The target was a YlxR domain-containing protein from Cyanobacteriota, possibly a single domain of it. Its binding site combined helices and loops, presenting charged side chains beside a nonpolar patch and several prolines. The binder was a nanobody.

Target sequence: MKNQRRCVACRQLAGKETFWRFVRLYPSHQVQLDQGMGRSAYLCPNPDCLRVAQKKNRLGHALRTSVPEELYQSLWQRLANPSEMTSPCGDVSESTTCSRSQPL

Starting nanobody: EVQLLESGGGEVQPGGSLRLSCAASGFTFPSYWMSWYRQAPGKQREWVSVIWRDGDAQYAESVKGRFTISRDNAKNTLYLQMSSLRAEDTAVYYCVRVVWALTGHRWKIFLYWGQGTLVTVKP

Predicted complex (target, then binder):
Amino acid sequence: MKNQRRCVACRQLAGKETFWRFVRLYPSHQVQLDQGMGRSAYLCPNPDCLRVAQKKNRLGHALRTSVPEELYQSLWQRLANPSEMTSPCGDVSESTTCSRSQPL
Amino acid sequence: EVQLLESGGGEVQPGGSLRLSCAASGFTFPSYWMSWYRQAPGKQREWVSVIWRDGDAQYAESVKGRFTISRDNAKNTLYLQMSSLRAEDTAVYYCVRVVWALTGHRWKIFLYWGQGTLVTVKP
């Protein structure tokens, strides 16, 4: 199964591009998002999975190191800031969906 | 039609408190995550807080400990209790309905914005 990884929170198996990747760097054991070589963990980039991962220390367990609170805060900012996401055109009735790179 | 109507904004002194309300209609309010965003003059909109359907919440670091998001699903109303207000809290505050969906291989966020209510913290 190439490219498949499992979310540390919901356990969903999917292509690795579906997830955020967290890397524990050697030898510092510093944890960073997306880049670097080292032990890795994967998380769905959505609020439910981030909530679970933070509350249950799922990243810390998977990476076998402590995960600084500042990382979690940056992840919440990343989820909430539409500049990195395709935002819909305002109207989100159940029958209408559209996407934009910038809001509003 | 989805409608989000904010109220409760106004002027307040530093250290003061305000409670914002958002009346929601046109959708099944209890089924959605809800959020507050704000936009200070000349700045980009920034996230303030989110609340899950079950009432659990998360906050931006800049407001944690001072602001409390809550919801009343029976009244279709979202709240933001703001205390210990500071000059940097001056902004237009927006009620936002949030949907996260996996579309293909990418997670997408869908936001529906209210009209906003102005909060001014005077020096």

All structures and effects on binding were computed rather than measured. Residues are numbered sequentially along each chain, without an antibody numbering scheme.

At the start, the nanobody's CDR1 and CDR2 loops met the target around Pro47, Asp48, Arg51 and Lys55. Its framework covered target Trp76 and Ala80, while CDR3 reached target residues including Glu17, Pro45, Pro82 and Pro88. Each mutant was made from, and compared with, the best design so far, called the template.

## Mutant 1: Asp54 to Glu

In the calculations, Asp54 to Glu in CDR2 appeared to compromise binding. The aspartate had formed a salt bridge with target Arg51. Glutamate carries the same charge one methylene farther out, so reach may have mattered, although the mutant could not be placed reliably on the target. Asp54 was retained.

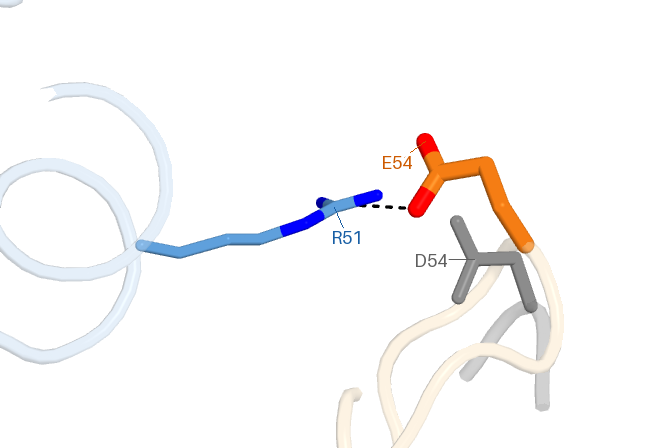
Asp54 to Glu beside target Arg51, with the old side chain in gray, the new in orange and the target residue in blue. The close-ups each come from a single predicted structure, whose polar contacts are dashed; the text goes by what most predictions agree on, which may be fewer bonds.

## Mutant 2: Leu111 to Ile

Leu111 to Ile in CDR3 merited a look because it was predicted to impair binding. Leucine had rested against target Pro82, and the mutant gave no dependable pose. Moving the branch point nearer the backbone may have spoiled the fit to the proline ring. The template was unchanged.

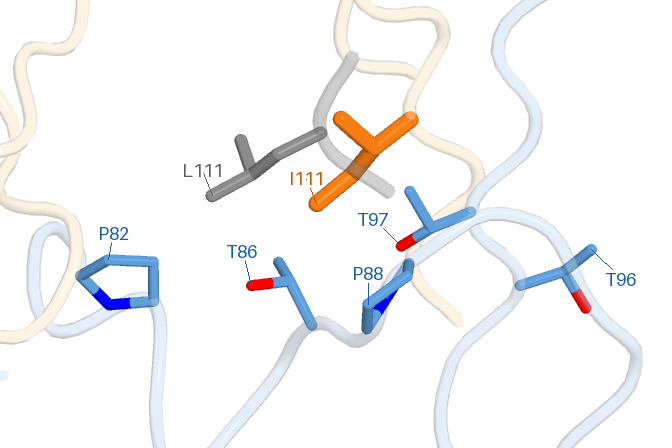
Leu111 to Ile, with target Pro82, Thr86, Pro88, Thr96 and Thr97.

## Mutant 3: Phe110 to Leu

Following Phe110 to Leu in CDR3, predicted affinity decreased relative to the template. The phenyl ring had lain against target Pro88 and Thr97. Leucine is nonpolar but lacks a flat aromatic face, a possible explanation that the mutant's uncertain placement left unconfirmed. Phe110 stayed.

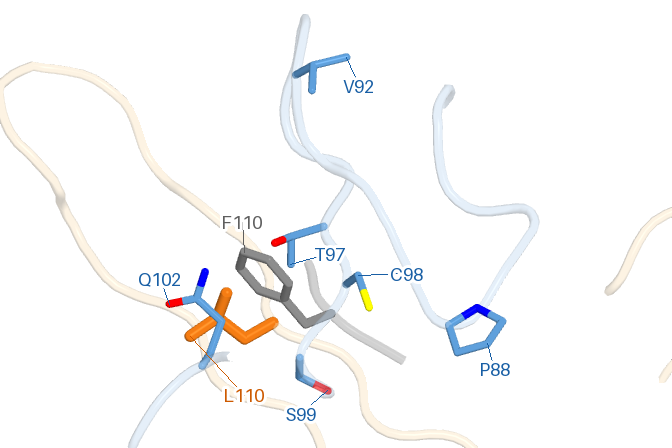
Phe110 to Leu, with target residues including Pro88, Val92 and Thr97.

## Mutant 4: Thr103 to Ile

As modelled, Thr103 to Ile in CDR3 appeared to boost binding. Neither residue made a persistent contact with the target, so although the binder shifted position, the contacts did not explain the gain from replacing a hydroxyl with hydrocarbon. This mutant became the template.

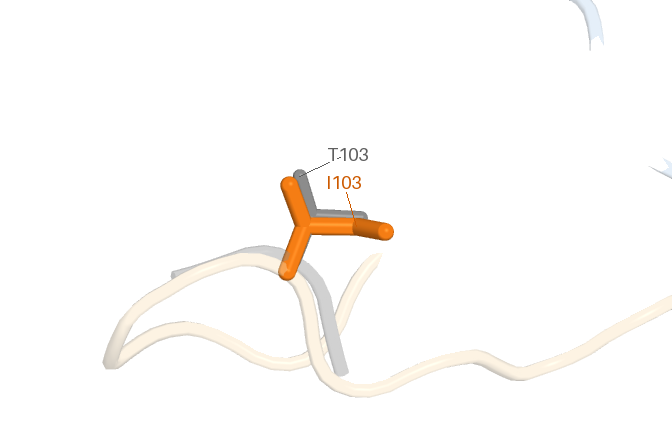
Thr103 to Ile, with no target residue near enough to be drawn.

## Mutant 5: Asp54 to Glu

Asp54 to Glu, now alongside Ile103, was of interest because it severely impaired predicted binding. The template's aspartate paired with target Arg51, whereas the mutant had no reliable binding geometry. Conserving the charge again seemed insufficient, and the mutation was set aside.

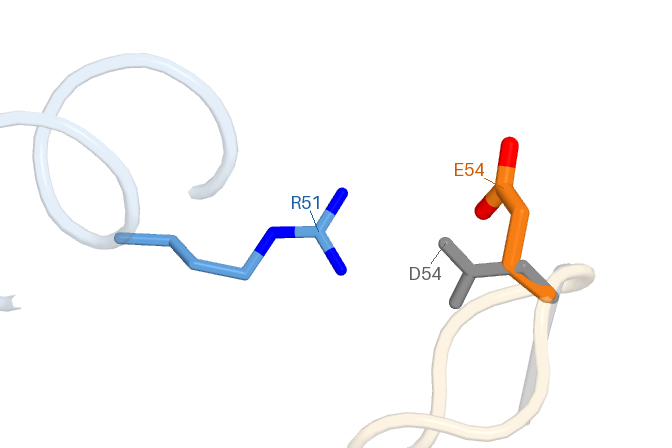
Asp54 to Glu near target Arg51, with the mutant laid onto the template's pose.

## Mutant 6: Tyr32 to Phe

After Tyr32 to Phe in CDR1, computed affinity remained about that of the template. The pose changed, but neither ring engaged the target consistently, suggesting that the tyrosine hydroxyl contributed little. The template kept Tyr32.

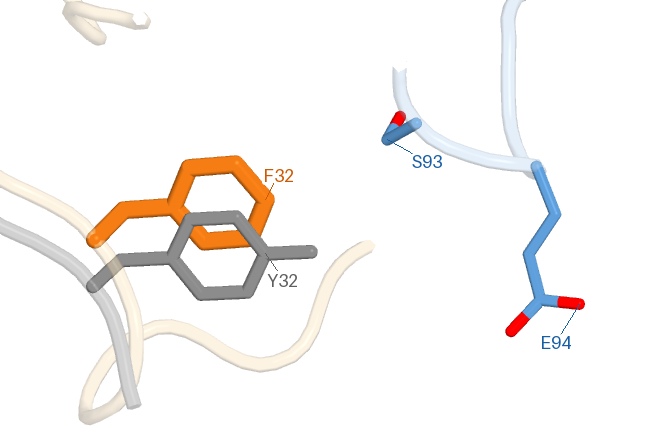
Tyr32 to Phe, with target Ser93 and Glu94.

## Mutant 7: Phe110 to Ile

In the prediction, Phe110 to Ile appeared to compromise binding greatly. In this template the ring touched target Thr97, and no trustworthy pose emerged for isoleucine. Together with the leucine result, this suggested that hydrophobicity alone could not replace the ring's shape. Phenylalanine was retained.

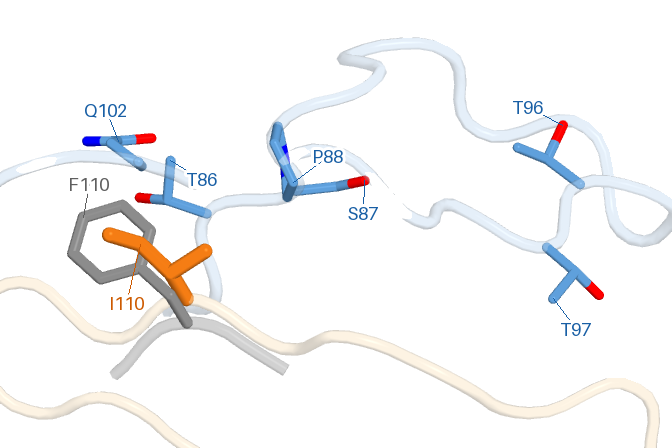
Phe110 to Ile, with target residues including Thr86, Pro88 and Thr97.

## Mutant 8: Trp100 to Ser

Trp100 to Ser in CDR3 merited a look because it was predicted to improve binding. Tryptophan had pressed against target Asn46, Pro47 and Leu79, while serine only grazed the first two. The binder moved, and its Leu111 regained contact with target Pro82. The bulky indole may therefore have prevented the rest of the loop from settling, despite making contacts of its own. Ser100 joined Ile103 in the template.

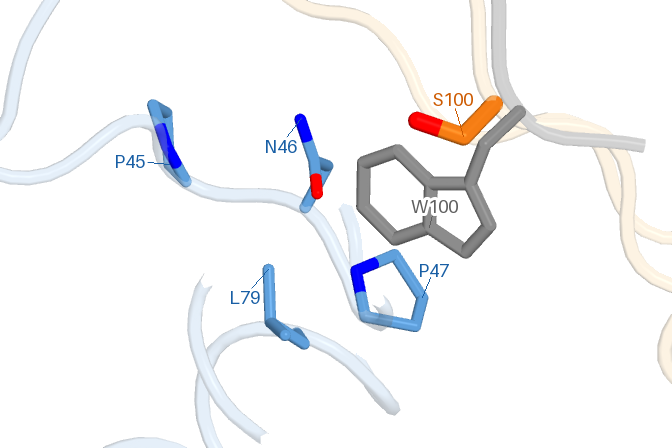
Trp100 to Ser, with target Pro45, Asn46, Pro47 and Leu79.

## Mutant 9: Asp54 to Glu

With the Ser100 template as reference, predicted affinity fell sharply following Asp54 to Glu. This time glutamate kept the salt bridge to target Arg51, but the binder sat differently. Accommodating the longer side chain may have displaced the surrounding interface, so that preserving the ion pair was not enough. Asp54 remained.

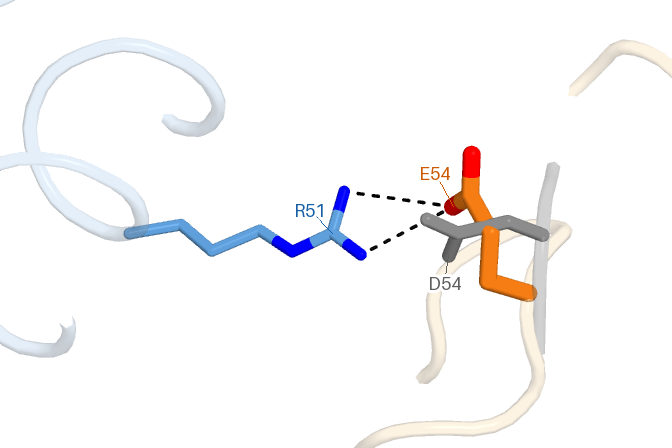
Asp54 to Glu, with target Arg51.

## Mutant 10: Phe110 to Pro

As calculated, Phe110 to Pro appeared to weaken binding severely. Phenylalanine had by now been resting on target Thr86, whereas proline found no lasting partner. The pose altered, and binder His105 lost its packing against target Glu17. Besides removing the aromatic ring, proline restricts the backbone and may have distorted CDR3. It was not adopted.

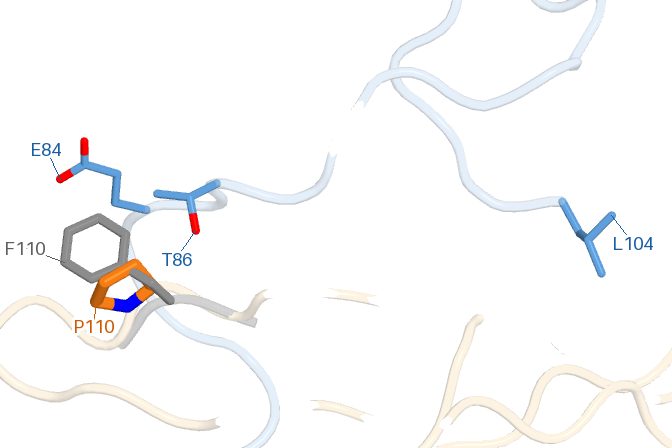
Phe110 to Pro, with target Glu84, Thr86 and Leu104.

## Mutant 11: Asp56 to Arg

Asp56 to Arg in CDR2 deserved attention because it greatly impaired modelled binding. Aspartate had lain against target Arg51 and formed salt bridges with both that residue and target Lys55. The mutant could not be positioned with confidence, but repulsion between arginine and these two positive groups was a likely cause. Asp56 was kept.

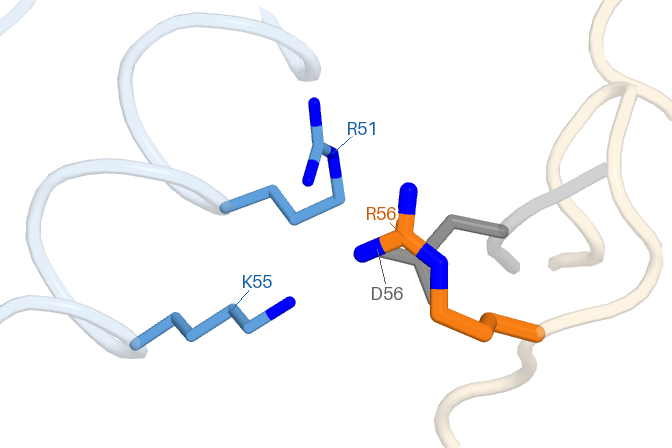
Asp56 to Arg, with target Arg51 and Lys55.

## Mutant 12: His105 to Gly

Following His105 to Gly in CDR3, predicted affinity was roughly maintained. Glycine gave up the histidine's packing against target Glu17 but preserved the hydrogen bond from the binder's backbone to target Thr18. That bond needs no side chain, which may explain the tolerance. The template retained His105.

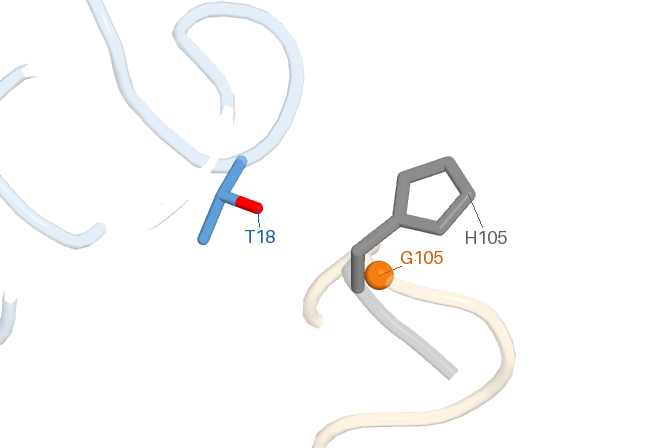
His105 to Gly near target Thr18, with the template laid onto the mutant's pose.

## Mutant 13: Val99 to Ser

In the calculations, Val99 to Ser in CDR3 appeared to strengthen binding. Neither side chain touched the target steadily. As the binder shifted, its Asp56 stopped packing against target Arg51, though their salt bridge survived, and its Trp107 left target Asn46. These losses did not explain the gain, which may have come from a change in loop conformation. Ser99 was carried into the template.

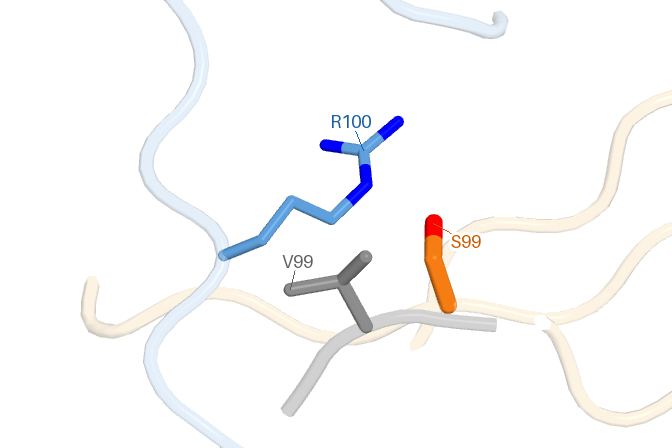
Val99 to Ser, with target Arg100.

## Mutant 14: Leu111 to Trp

Leu111 to Trp was of interest because it was predicted to impair binding severely. Like leucine, tryptophan contacted target Pro82, but the binder moved. Its Asp56 again packed against target Arg51, while its Glu61 lost a hydrogen bond to target Gln73. The larger ring seemed to fit only at a cost elsewhere, and Leu111 stayed.

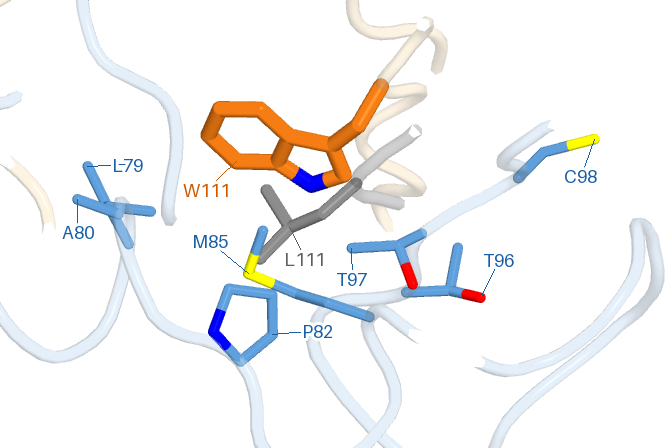
Leu111 to Trp, with target residues including Leu79, Ala80, Pro82 and Met85.

## Mutant 15: Ile109 to Gln

Computed affinity dropped below the template's after Ile109 to Gln in CDR3. Isoleucine's nonpolar contact with target Pro82 gave way to a hydrogen bond with the backbone of target Pro45. In the altered pose, binder Asp56 packed against target Arg51 and binder Gln58 hydrogen-bonded to target Gln54, but binder Glu61 lost its bond to target Gln73. The new contacts apparently did not repay those lost, and the template stood.

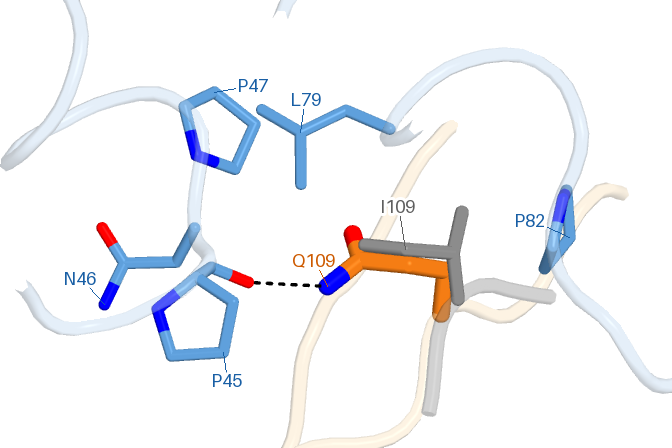
Ile109 to Gln, with target Pro45, Asn46, Pro47, Leu79 and Pro82.

## Mutant 16: Ile109 to Leu

As modelled, Ile109 to Leu appeared to compromise binding. Leucine settled on target Pro47 and Leu79 instead of Pro82. The repositioned binder gained the same Asp56 and Gln58 contacts as the glutamine mutant, but its Lys108 lost a salt bridge to target Glu84 and its Phe110 left target Thr86. Even an isomer thus seemed able to draw CDR3 away from this target loop. Ile109 was retained.

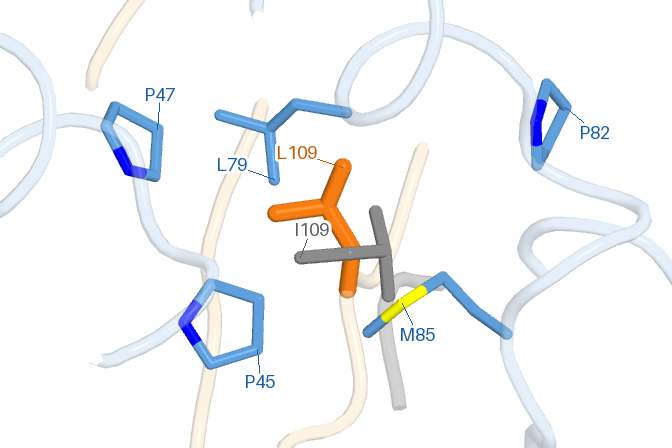
Ile109 to Leu, with target Pro45, Pro47, Leu79, Pro82 and Met85.

## Mutant 17: Ile109 to Val

Ile109 to Val deserved attention because it reduced predicted binding. Valine still reached target Pro82, but in a changed pose. The added contacts of binder Asp56 and Gln58 recurred, the backbone of binder Tyr59 hydrogen-bonded to target Gln73, and binder Tyr112 met target Pro88. However, binder Glu61 and Lys108 lost their respective polar links to target Gln73 and Glu84. The shorter side chain may have kept its contact at the expense of those links. The template was unchanged.

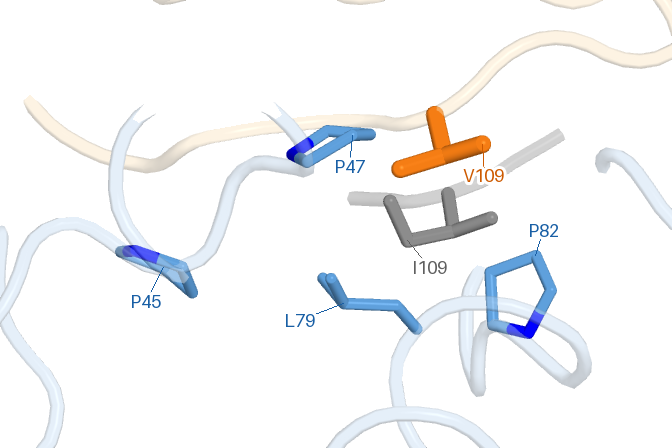
Ile109 to Val, with target Pro45, Pro47, Leu79 and Pro82.

## The final design and the target's preferences

The best design combined Thr103 to Ile, Trp100 to Ser and Val99 to Ser. It was predicted to bind far better than the starting nanobody, with moderate confidence in the modelled interface.

Final nanobody: EVQLLESGGGEVQPGGSLRLSCAASGFTFPSYWMSWYRQAPGKQREWVSVIWRDGDAQYAESVKGRFTISRDNAKNTLYLQMSSLRAEDTAVYYCVRVSSALIGHRWKIFLYWGQGTLVTVKP

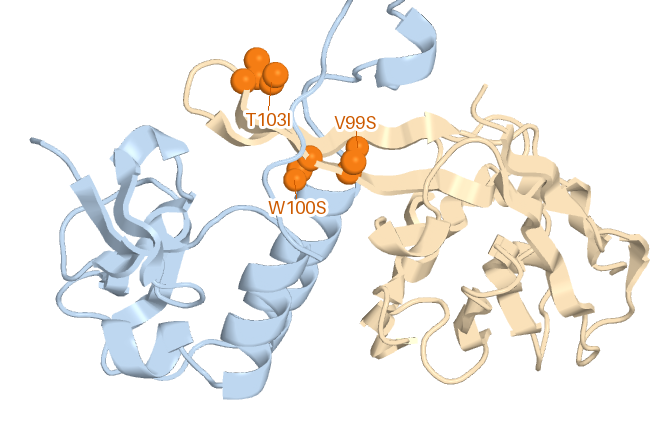
The final complex, with the target in pale blue, the binder in pale orange and the side chains that differ from the start as orange spheres.

The predictions favored short acidic side chains at binder positions 54 and 56, facing target Arg51 and Lys55. Beside them, binder Trp33 and Trp52 engaged target Pro47 and Asp48, while framework Tyr37 and Trp47 covered the patch formed by target Trp76 and Ala80. These aromatic residues were never mutated, so their importance was inferred from contacts alone.

Along the target loop from Pro82 to Pro88, the predictions favored particular nonpolar shapes: binder Ile109 and Leu111 against target Pro82, and the ring of binder Phe110 against target Thr86. Binder Lys108 added a salt bridge to target Glu84, and binder Tyr112 and Trp113 met target Pro88 and Met85, respectively. Earlier in CDR3, serine was preferred at positions 99 and 100 and isoleucine at 103, despite little or no direct contact, while the His105 side chain seemed dispensable.

The changes to avoid in the binder, by these predictions, were a longer acid at position 54, a positive charge at 56, tryptophan at 100 or 111, and loss of the aromatic ring at 110. At 109 and 111, even conservative exchanges of length or branching were disfavored.